Nanobody Mutations Against a Halomicrobium Cupin

The target is a cupin domain-containing protein from Halomicrobium: MSEPLVRSASEIEYETVDAAEGLEKGVLLNEDHGAPNVAIRRFTLAAGGEVPRHTNEIEHEQHVLAGEYTVGIEGEEYEVEAGDSIHVPAGATHWYENDGDERAAFLCAVPTGDDSIELVDDE

The starting nanobody, numbered sequentially along the chain, is: EVQLVESGGGVVQPGGSLRLSCVASRIRFGNSWMAWYRQTPGNQRDWLATILSPDTGKYADSVKGRFTVSRDNAKNTVYLQMNSLRPEDTALYYCRDEWDSYWGQGTLVTVSS

The two are predicted to dock like this:
Amino acid sequence: MSEPLVRSASEIEYETVDAAEGLEKGVLLNEDHGAPNVAIRRFTLAAGGEVPRHTNEIEHEQHVLAGEYTVGIEGEEYEVEAGDSIHVPAGATHWYENDGDERAAFLCAVPTGDDSIELVDDE
Amino acid sequence: EVQLVESGGGVVQPGGSLRLSCVASRIRFGNSWMAWYRQTPGNQRDWLATILSPDTGKYADSVKGRFTVSRDNAKNTVYLQMNSLRPEDTALYYCRDEWDSYWGQGTLVTVSS
């Protein structure tokens, strides 16, 4: 059983996501913090920022914390704002665009990966 | 513990090619953007490329057209194919798991005559 943990907001290290424009990411909780099944990340998307079309093999569950922006999912576009929740299905092509003049922020919760993977070539 | 292990570095002449590999363990390989960075002494790590989807990568201008990223999910491996290498490509090359912020140990590429 992992130990209880509270991380203060000031402990979170935010990093620029170089393949996107104006996107920063903070790892809130994951396996390094004793959470074996779910990771939670906080993203900020600057005014005029964008995240290119991409896919992930896992689903993403998101909740908008601040601002508003557009989410594209599998050819449909959604305008979202603080308080909205978003389900991005596994494998779905998606992208984000903040055409507004204020920074947006959202949480992203995802299942974590397997505890370990034995390599086929067996090192 | 999550591990990212780069390999394939070495010494090559200008105009040559190398293929770097990065093997990931203890993570589900499709859970994150896999990216390549490089670092020269006294400088920050520079972003080079990120795999956005199985058939799509995004590249820094300095390497676009010369470097190609790819992945083999069955082997938990991401590759960086480097062509038309120049002396300024000499650096320590790192693989990164972008979403969970993990780094590999790096593999050295030296481009010299």
């Amino acid at each position: 059983m992992s130990e209880p943990l509270v991380r203060s907001a000031s402990e979170i290290e935010y990093e620029t996501v170089d393949a996107a424009e104006g996107l920063e990411k903070g790892v809130l909780l994951n396996e390094d913090h004793g959470a074996p099944n779910v990771a939670i990340r906080r993203f900020t998307l600057a005014a005029g920022g964008e995240v290119p079309r991409h896919t992930n093999e896992i689903e993403h569950e998101q909740h908008v914390l601040a601002g508003e922006y557009t989410v594209g999912i599998e050819g449909e576009e959604y305008e979202v704002e603080a308080g909205d929740s978003i389900h991005v299905p596994a494998g779905a092509t998606h992208w984000y665009e903040n055409d507004g003049d204020e920074r947006a922020a959202f949480l992203c919760a995802v299942p974590t990966g397997d505890d370990s993977i034995e390599l086929v070539d067996d090192e | 513990e999550v591990q990212l292990v780069e390999s394939g570095g070495g010494v090559v002449q200008p105009g040559g090619s190398l293929r770097l590999s990065c093997v990931a363990s203890r993570i589900r390989f499709g859970n994150s953007w896999m990216a390549w960075y490089r670092q020269t002494p006294g400088n920050q790590r520079d972003w080079l490329a990120t795999i956005l989807s199985p058939d799509t990568g995004k590249y820094a201008d300095s390497v676009k057209g010369r470097f190609t990223v790819s992945r083999d999910n069955a082997k938990n491996t991401v590759y960086l194919q480097m062509n038309s290498l120049r002396p300024e490509d000499t650096a320590l090359y790192y693989c990164r798991d972008e979403w969970d912020s993990y780094w590999g140990q790096g593999t050295l590429v030296t481009v010299s005559s």

All structures and outcomes here are computed predictions, and none has been measured.

What does R96S do to the starting design, the parent for this variant? In the binder's CDR3, R96 forms a salt bridge with the target's E15 while lying near its positively charged K25. The variant underperforms in silico. Serine finds no lasting partner, and the binder's E98 now sits near the target's like-charged D18. The salt bridge is probably worth more than any relief from repulsion.

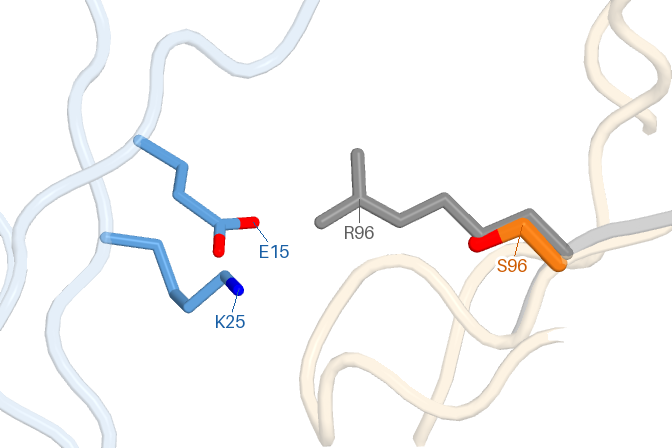
R96S beside the target's E15 and K25, with the old side chain gray, the new one orange and target residues blue. These views use one predicted model apiece and draw its polar contacts as dashes; some don't hold up in repeat predictions, and the text doesn't count them.

How does L52T fare? This CDR2 leucine rests against the target's P52 and H54, and its backbone hydrogen bonds to that of the target's T55. The variant underperforms badly in silico, with no reliable binding arrangement predicted. Threonine is likely too short and polar to cover those rings.

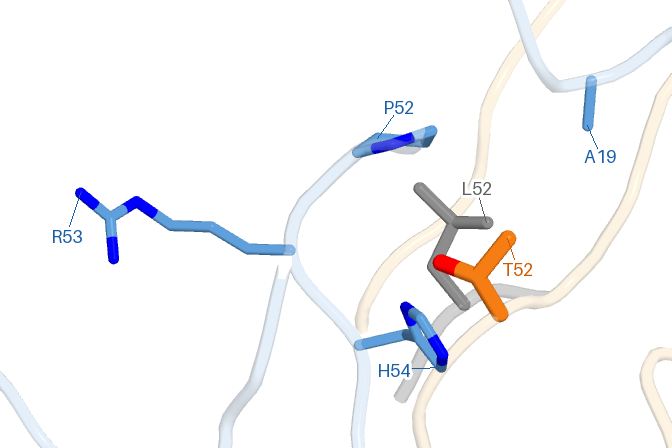
L52T with the target's A19, P52, R53 and H54.

What about S53D, at a CDR2 serine that leans on the target's T55? It outperforms the parent in silico and is carried forward. Aspartate hydrogen bonds to both the side chain and backbone of T55, and the binder's K58 gains contact with the target's P52. These gains apparently outweigh the loss of backbone hydrogen bonds involving the binder's G30, L52 and K58.

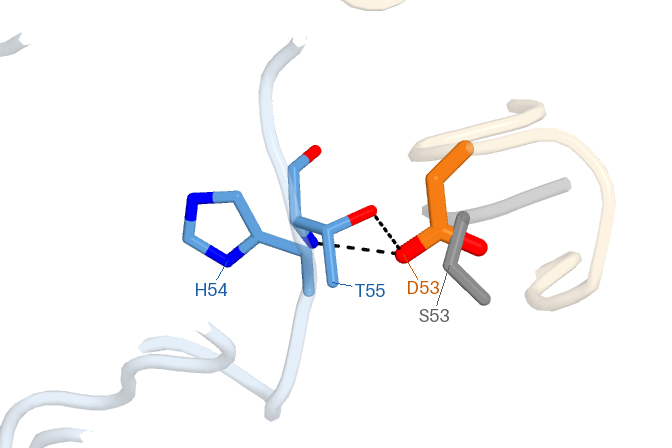
S53D with the target's H54 and T55.

What follows from W33F in CDR1, where tryptophan lies against the target's V17, A19, V51 and H54? In silico, the variant underperforms by a wide margin, and the complex cannot be modelled with confidence. Phenylalanine is still aromatic, but its smaller ring probably cannot span this largely nonpolar patch.

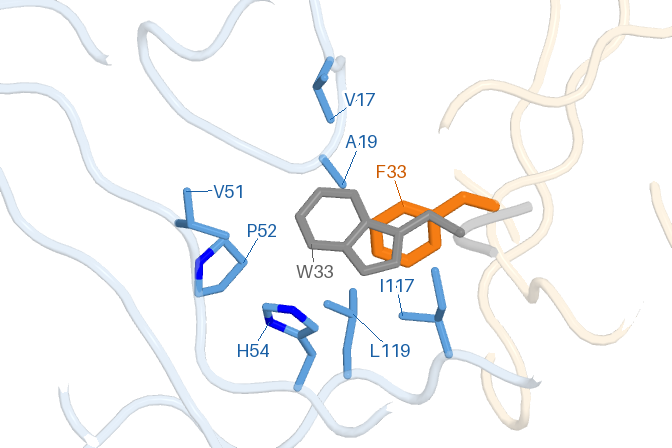
W33F among the target's V17, A19, V51, P52, H54, I117 and L119.

How do G30N and L52I work together? G30 in CDR1 only grazes the target's E57, while L52 covers its P52 and H54. The pair underperforms in silico. The new asparagine hydrogen bonds to E57, but the binder's framework N73 loses its own bond there. Isoleucine keeps P52 and loses H54, which the binder's D53 now touches. Leucine's shape may matter, although the two mutations cannot be judged separately.

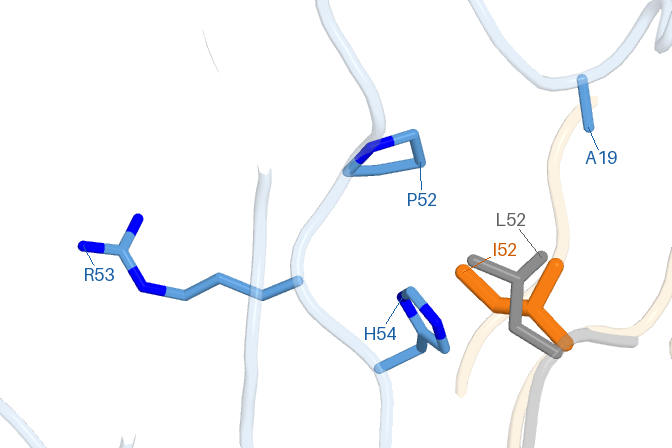
L52I with the target's A19, P52, R53 and H54.

What happens with R28Q plus D100S? In the current parent, R28 of CDR1 forms a salt bridge with the target's D115, while D100 of CDR3 forms one with its R41 and hydrogen bonds to its N30. This variant heavily underperforms in silico and has no dependable predicted placement. Both replacements are uncharged, so lost charge pairing is a plausible cause, at either site or both.

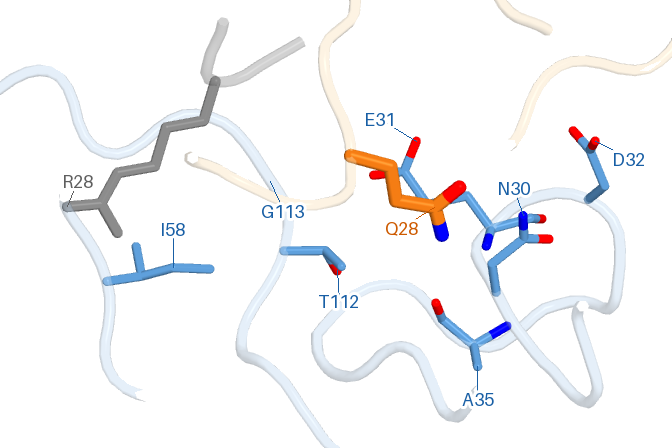
R28Q, laid onto the earlier design's pose, with the target's N30, E31, D32, A35, I58, T112 and G113.

What is the effect of D53W, replacing the aspartate that hydrogen bonds to the target's T55? The result underperforms sharply in silico, leaving the binder's position uncertain. Tryptophan cannot accept hydrogen bonds as a carboxylate does, and it may be too bulky beside this target loop.

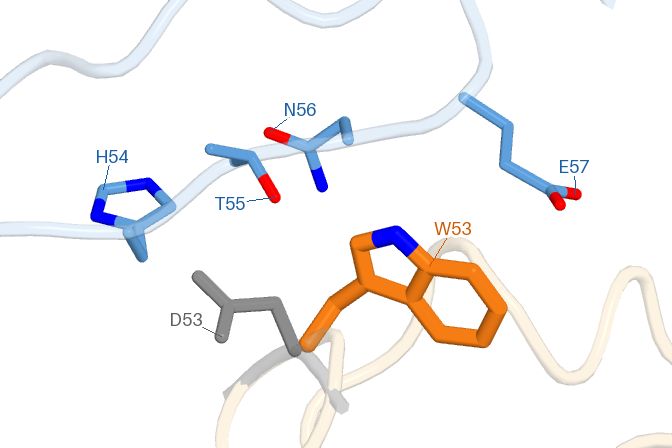
D53W beside the target's H54, T55, N56 and E57.

How does the CDR3 pair R96N and D100N compare with the parent? R96 pairs with the target's E15, and D100 with its R41 and N30. The variant falls far behind, underperforming in silico with no trustworthy model of the complex. Asparagine can hydrogen bond but cannot form either salt bridge, which suggests that polarity alone is insufficient at one or both sites.

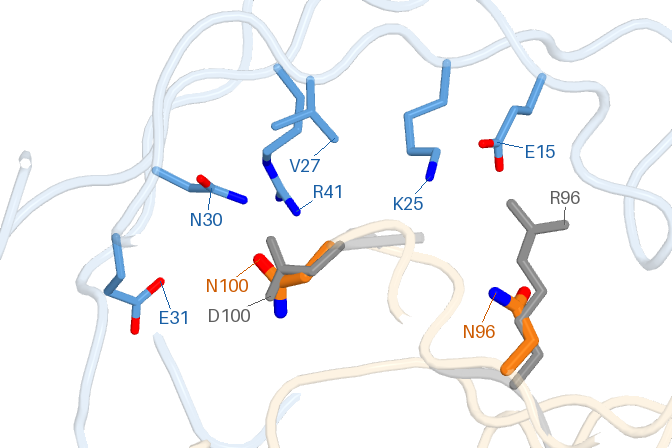
R96N and D100N with the target's E15, K25, V27, N30, E31 and R41.

What do D53G and K58R bring to CDR2? D53 hydrogen bonds to the target's T55, and K58 lies against its A19 and P52. Together they underperform in silico. Arginine keeps those contacts and adds a salt bridge to the target's E50 and a hydrogen bond to the A19 backbone. Backbone bonds from the binder's G30 and L52 also return, but glycine hardly reaches T55. Losing the aspartate may outweigh these additions, though the pair leaves that open.

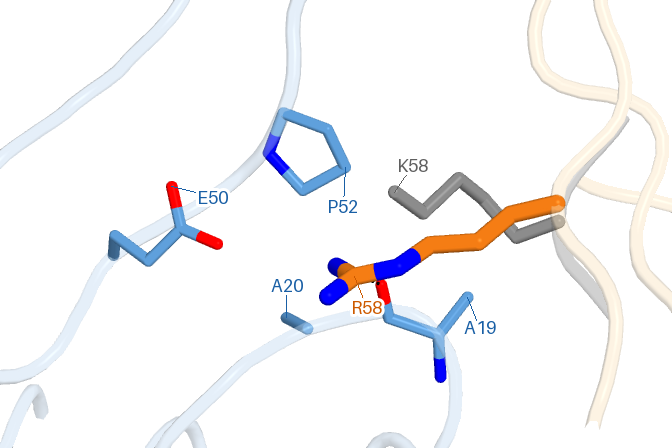
K58R with the target's A19, A20, E50 and P52.

Where does L52D lead, at the leucine covering the target's P52 and H54? It underperforms severely in silico, and no convincing docked arrangement emerges. Placing a charge against these rings is probably costly. Together with the threonine result, this points to a hydrophobic requirement.

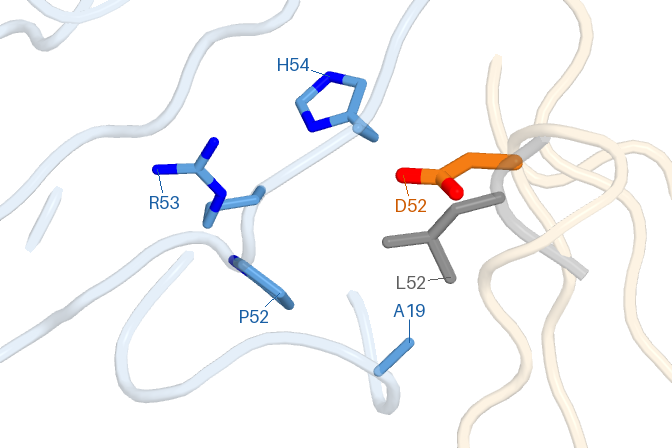
L52D, laid onto the earlier design's pose, with the target's A19, P52, R53 and H54.

What comes of E98Q? In CDR3, E98 rests on the target's V17 and makes a backbone hydrogen bond with its K25. Despite the similar shape, the variant underperforms greatly in silico, without a reliable pose. Those contacts do not explain the drop, since glutamine could make them too. The negative charge may help near K25 or support the binder's own loop.

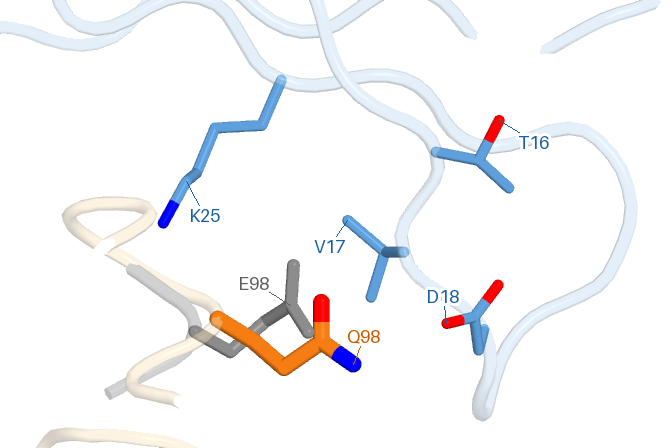
E98Q with the target's T16, V17, D18 and K25.

How does N31F combine with D100N? N31 in CDR1 touches the target's I58, and D100 engages its N30 and R41. In silico the combination underperforms by a large margin, and its placement is unresolved. Removing the charge that faces R41 is again a suspect, but the bulkier phenylalanine could also contribute.

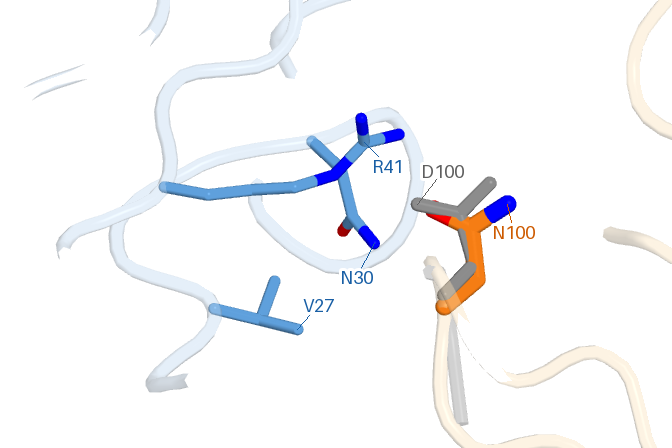
D100N, laid onto the earlier design's pose, with the target's V27, N30 and R41.

What does K58V do, where lysine touches the target's A19 and P52? This variant outperforms the parent in silico and takes its place. Valine keeps only the A19 contact, so no added interaction accounts for the gain. A compact nonpolar side chain may suit the small alanine better than a long, flexible, charged one.

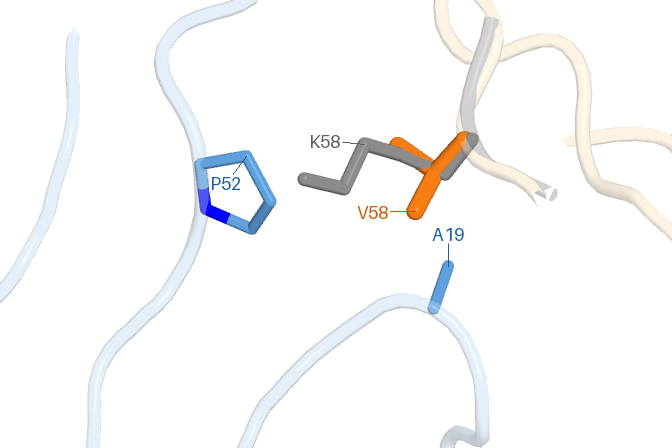
K58V with the target's A19 and P52.

How do P54R and R96K fare? P54 in CDR2 has no persistent target contact, while R96 bridges to the target's E15 near its K25. The pair outperforms in silico, and both mutations join the parent. Lysine keeps the salt bridge without the close approach to K25, R54 makes no lasting contact, and a salt bridge between the binder's R26 and the target's E31 disappears. Reduced repulsion could explain the gain, but so could a change in CDR2 once its proline is gone.

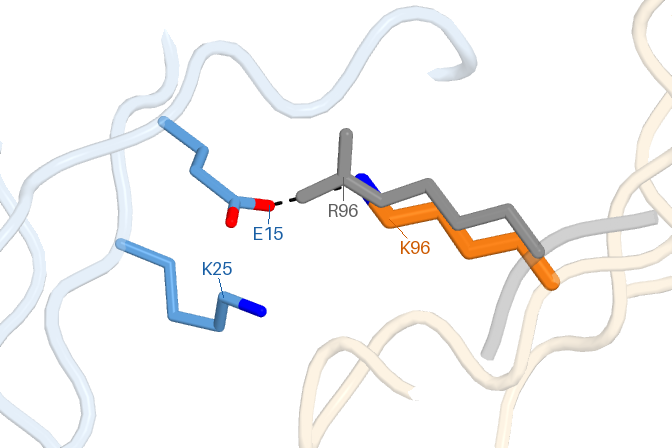
R96K with the target's E15 and K25.

What about V58F, at the valine resting on the target's A19? The variant markedly underperforms in silico. Phenylalanine contacts the target's P52 and gives up A19. Hydrophobicity alone is evidently insufficient here, and the ring is probably too large to sit where valine does.

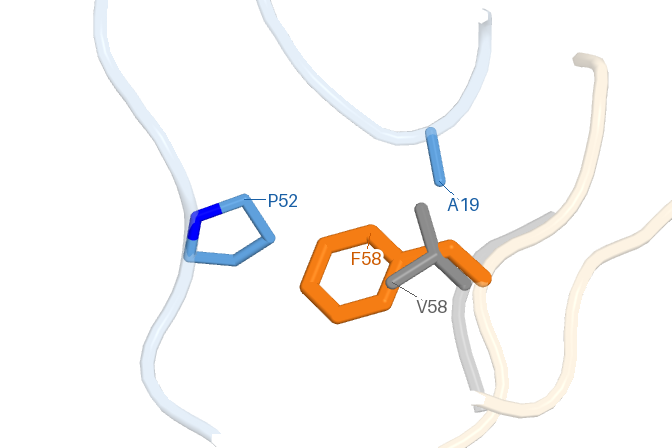
V58F with the target's A19 and P52.

What happens when D53E accompanies S101N? D53 hydrogen bonds to the target's T55, and S101 in CDR3 to its E15 and K25. The variant underperforms substantially in silico. The binder shifts, with glutamate merely touching T55 and asparagine touching E15 and bonding to the K25 backbone. The binder's Y37 and W99 gain contacts, but L52 leaves the target's P52 and H54, and N73 loses its bond to the target's E57. Either longer side chain could be upsetting a closely spaced hydrogen bond network.

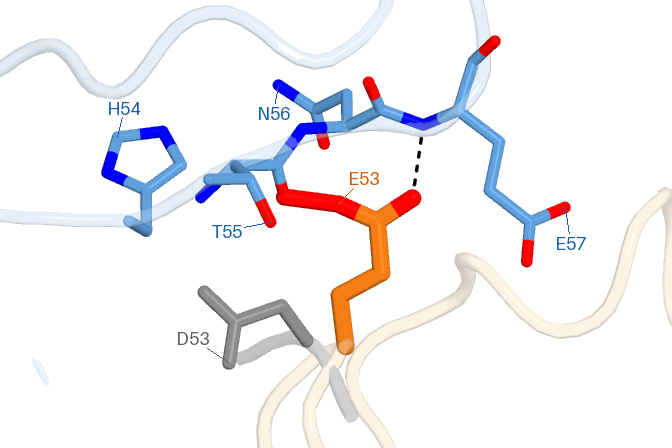
D53E beside the target's H54, T55, N56 and E57.

What do R28T and G30S do in CDR1? In this parent, R28 has no stable target contact and G30 just brushes the target's E57. The variant performs about the same in silico, so the parent stays. T28 and the binder's N31 hydrogen bond to the target's D115, and S30 bonds to E57 as the binder's N73 lets go. Swapping partners and adding probably exposed hydrogen bonds seems to bring little net benefit.

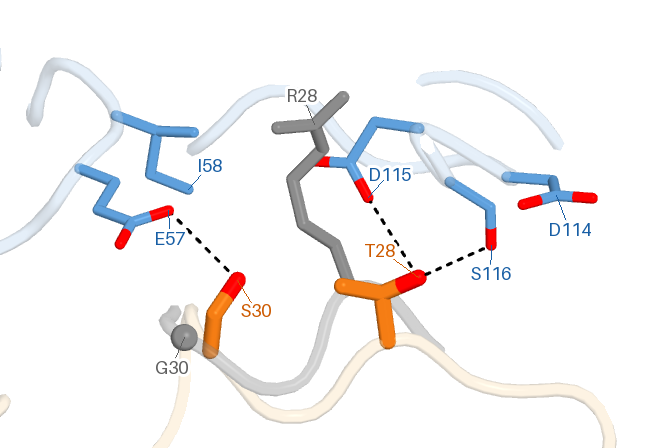
R28T and G30S with the target's E57, I58, D114, D115 and S116.

How does W33F fare alongside V58K? W33 covers the target's V17, A19, V51 and H54, and V58 also touches A19. This pair strongly underperforms in silico, yielding no credible pose. W33F alone had a similar effect in an earlier parent with lysine at 58, so the smaller ring is the likely main cause.

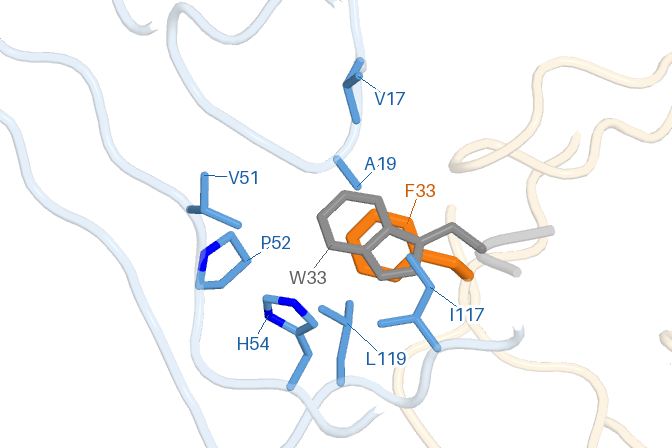
W33F with the target's V17, A19, V51, P52, H54, I117 and L119.

What does D100Y do, replacing the aspartate that engages the target's N30 and R41? In silico, it underperforms the parent by far. Tyrosine hydrogen bonds to the target's E31 instead. The binder's neighboring W99 loses the target's V17 and K25 and its backbone bond with R41, moving toward I58, H60 and V110. The aspartate probably helps hold W99 in place, consistent with the poor showing of every variant that replaces it.

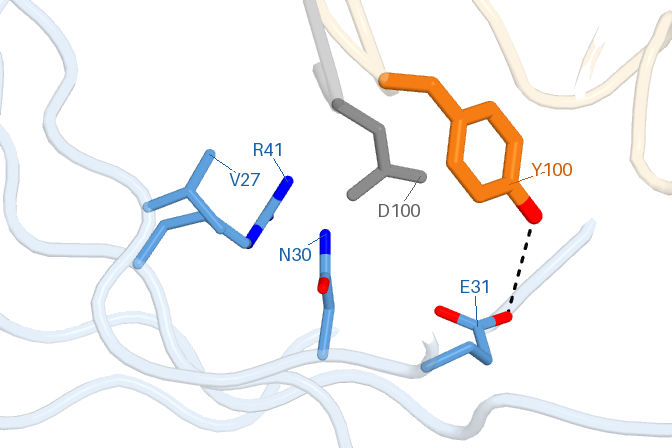
D100Y with the target's V27, N30, E31 and R41.

The best design overall carries S53D, P54R, K58V and R96K. It far outperforms the starting nanobody in silico, and its interface is predicted with confidence. Its sequence is: EVQLVESGGGVVQPGGSLRLSCVASRIRFGNSWMAWYRQTPGNQRDWLATILDRDTGVYADSVKGRFTVSRDNAKNTVYLQMNSLRPEDTALYYCKDEWDSYWGQGTLVTVSS

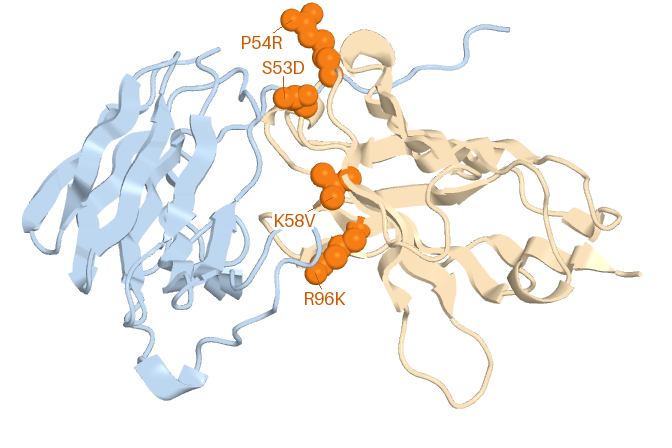
The final complex, with the target pale blue, the binder pale orange and side chains that differ from the start as orange spheres.

The predictions favor a binder with closely fitted hydrophobic side chains: tryptophan at 33 over the target's V17, A19, V51 and H54, leucine at 52 against its P52 and H54, and compact valine at 58 on its A19. The binder's W47 and T50 also contact A19, and its W99 lies across the target's V17, K25, R41 and F43, though these positions were never varied.

Around that core, the predictions favor aspartate at 53 for the target's T55, a positive charge at 96 for its E15, glutamate at 98 near its V17 and K25, and aspartate at 100 for its R41 and N30. Serine at 101, bonding to the target's E15 and K25, is worth keeping, although it was changed only in a pair. The binder's Y37, N73 and Y102 add hydrogen bonds to the target's D18, E57 and D32, respectively, while positions 28 and 30 appear to have some latitude.

The changes to avoid, on these predictions, are a smaller ring at 33, polar residues at 52, bulky aromatics at 53, 58 or 100, and loss of charge at 96, 98 or 100. For this target, preserving fit and charge pairing appears to matter more than adding contacts.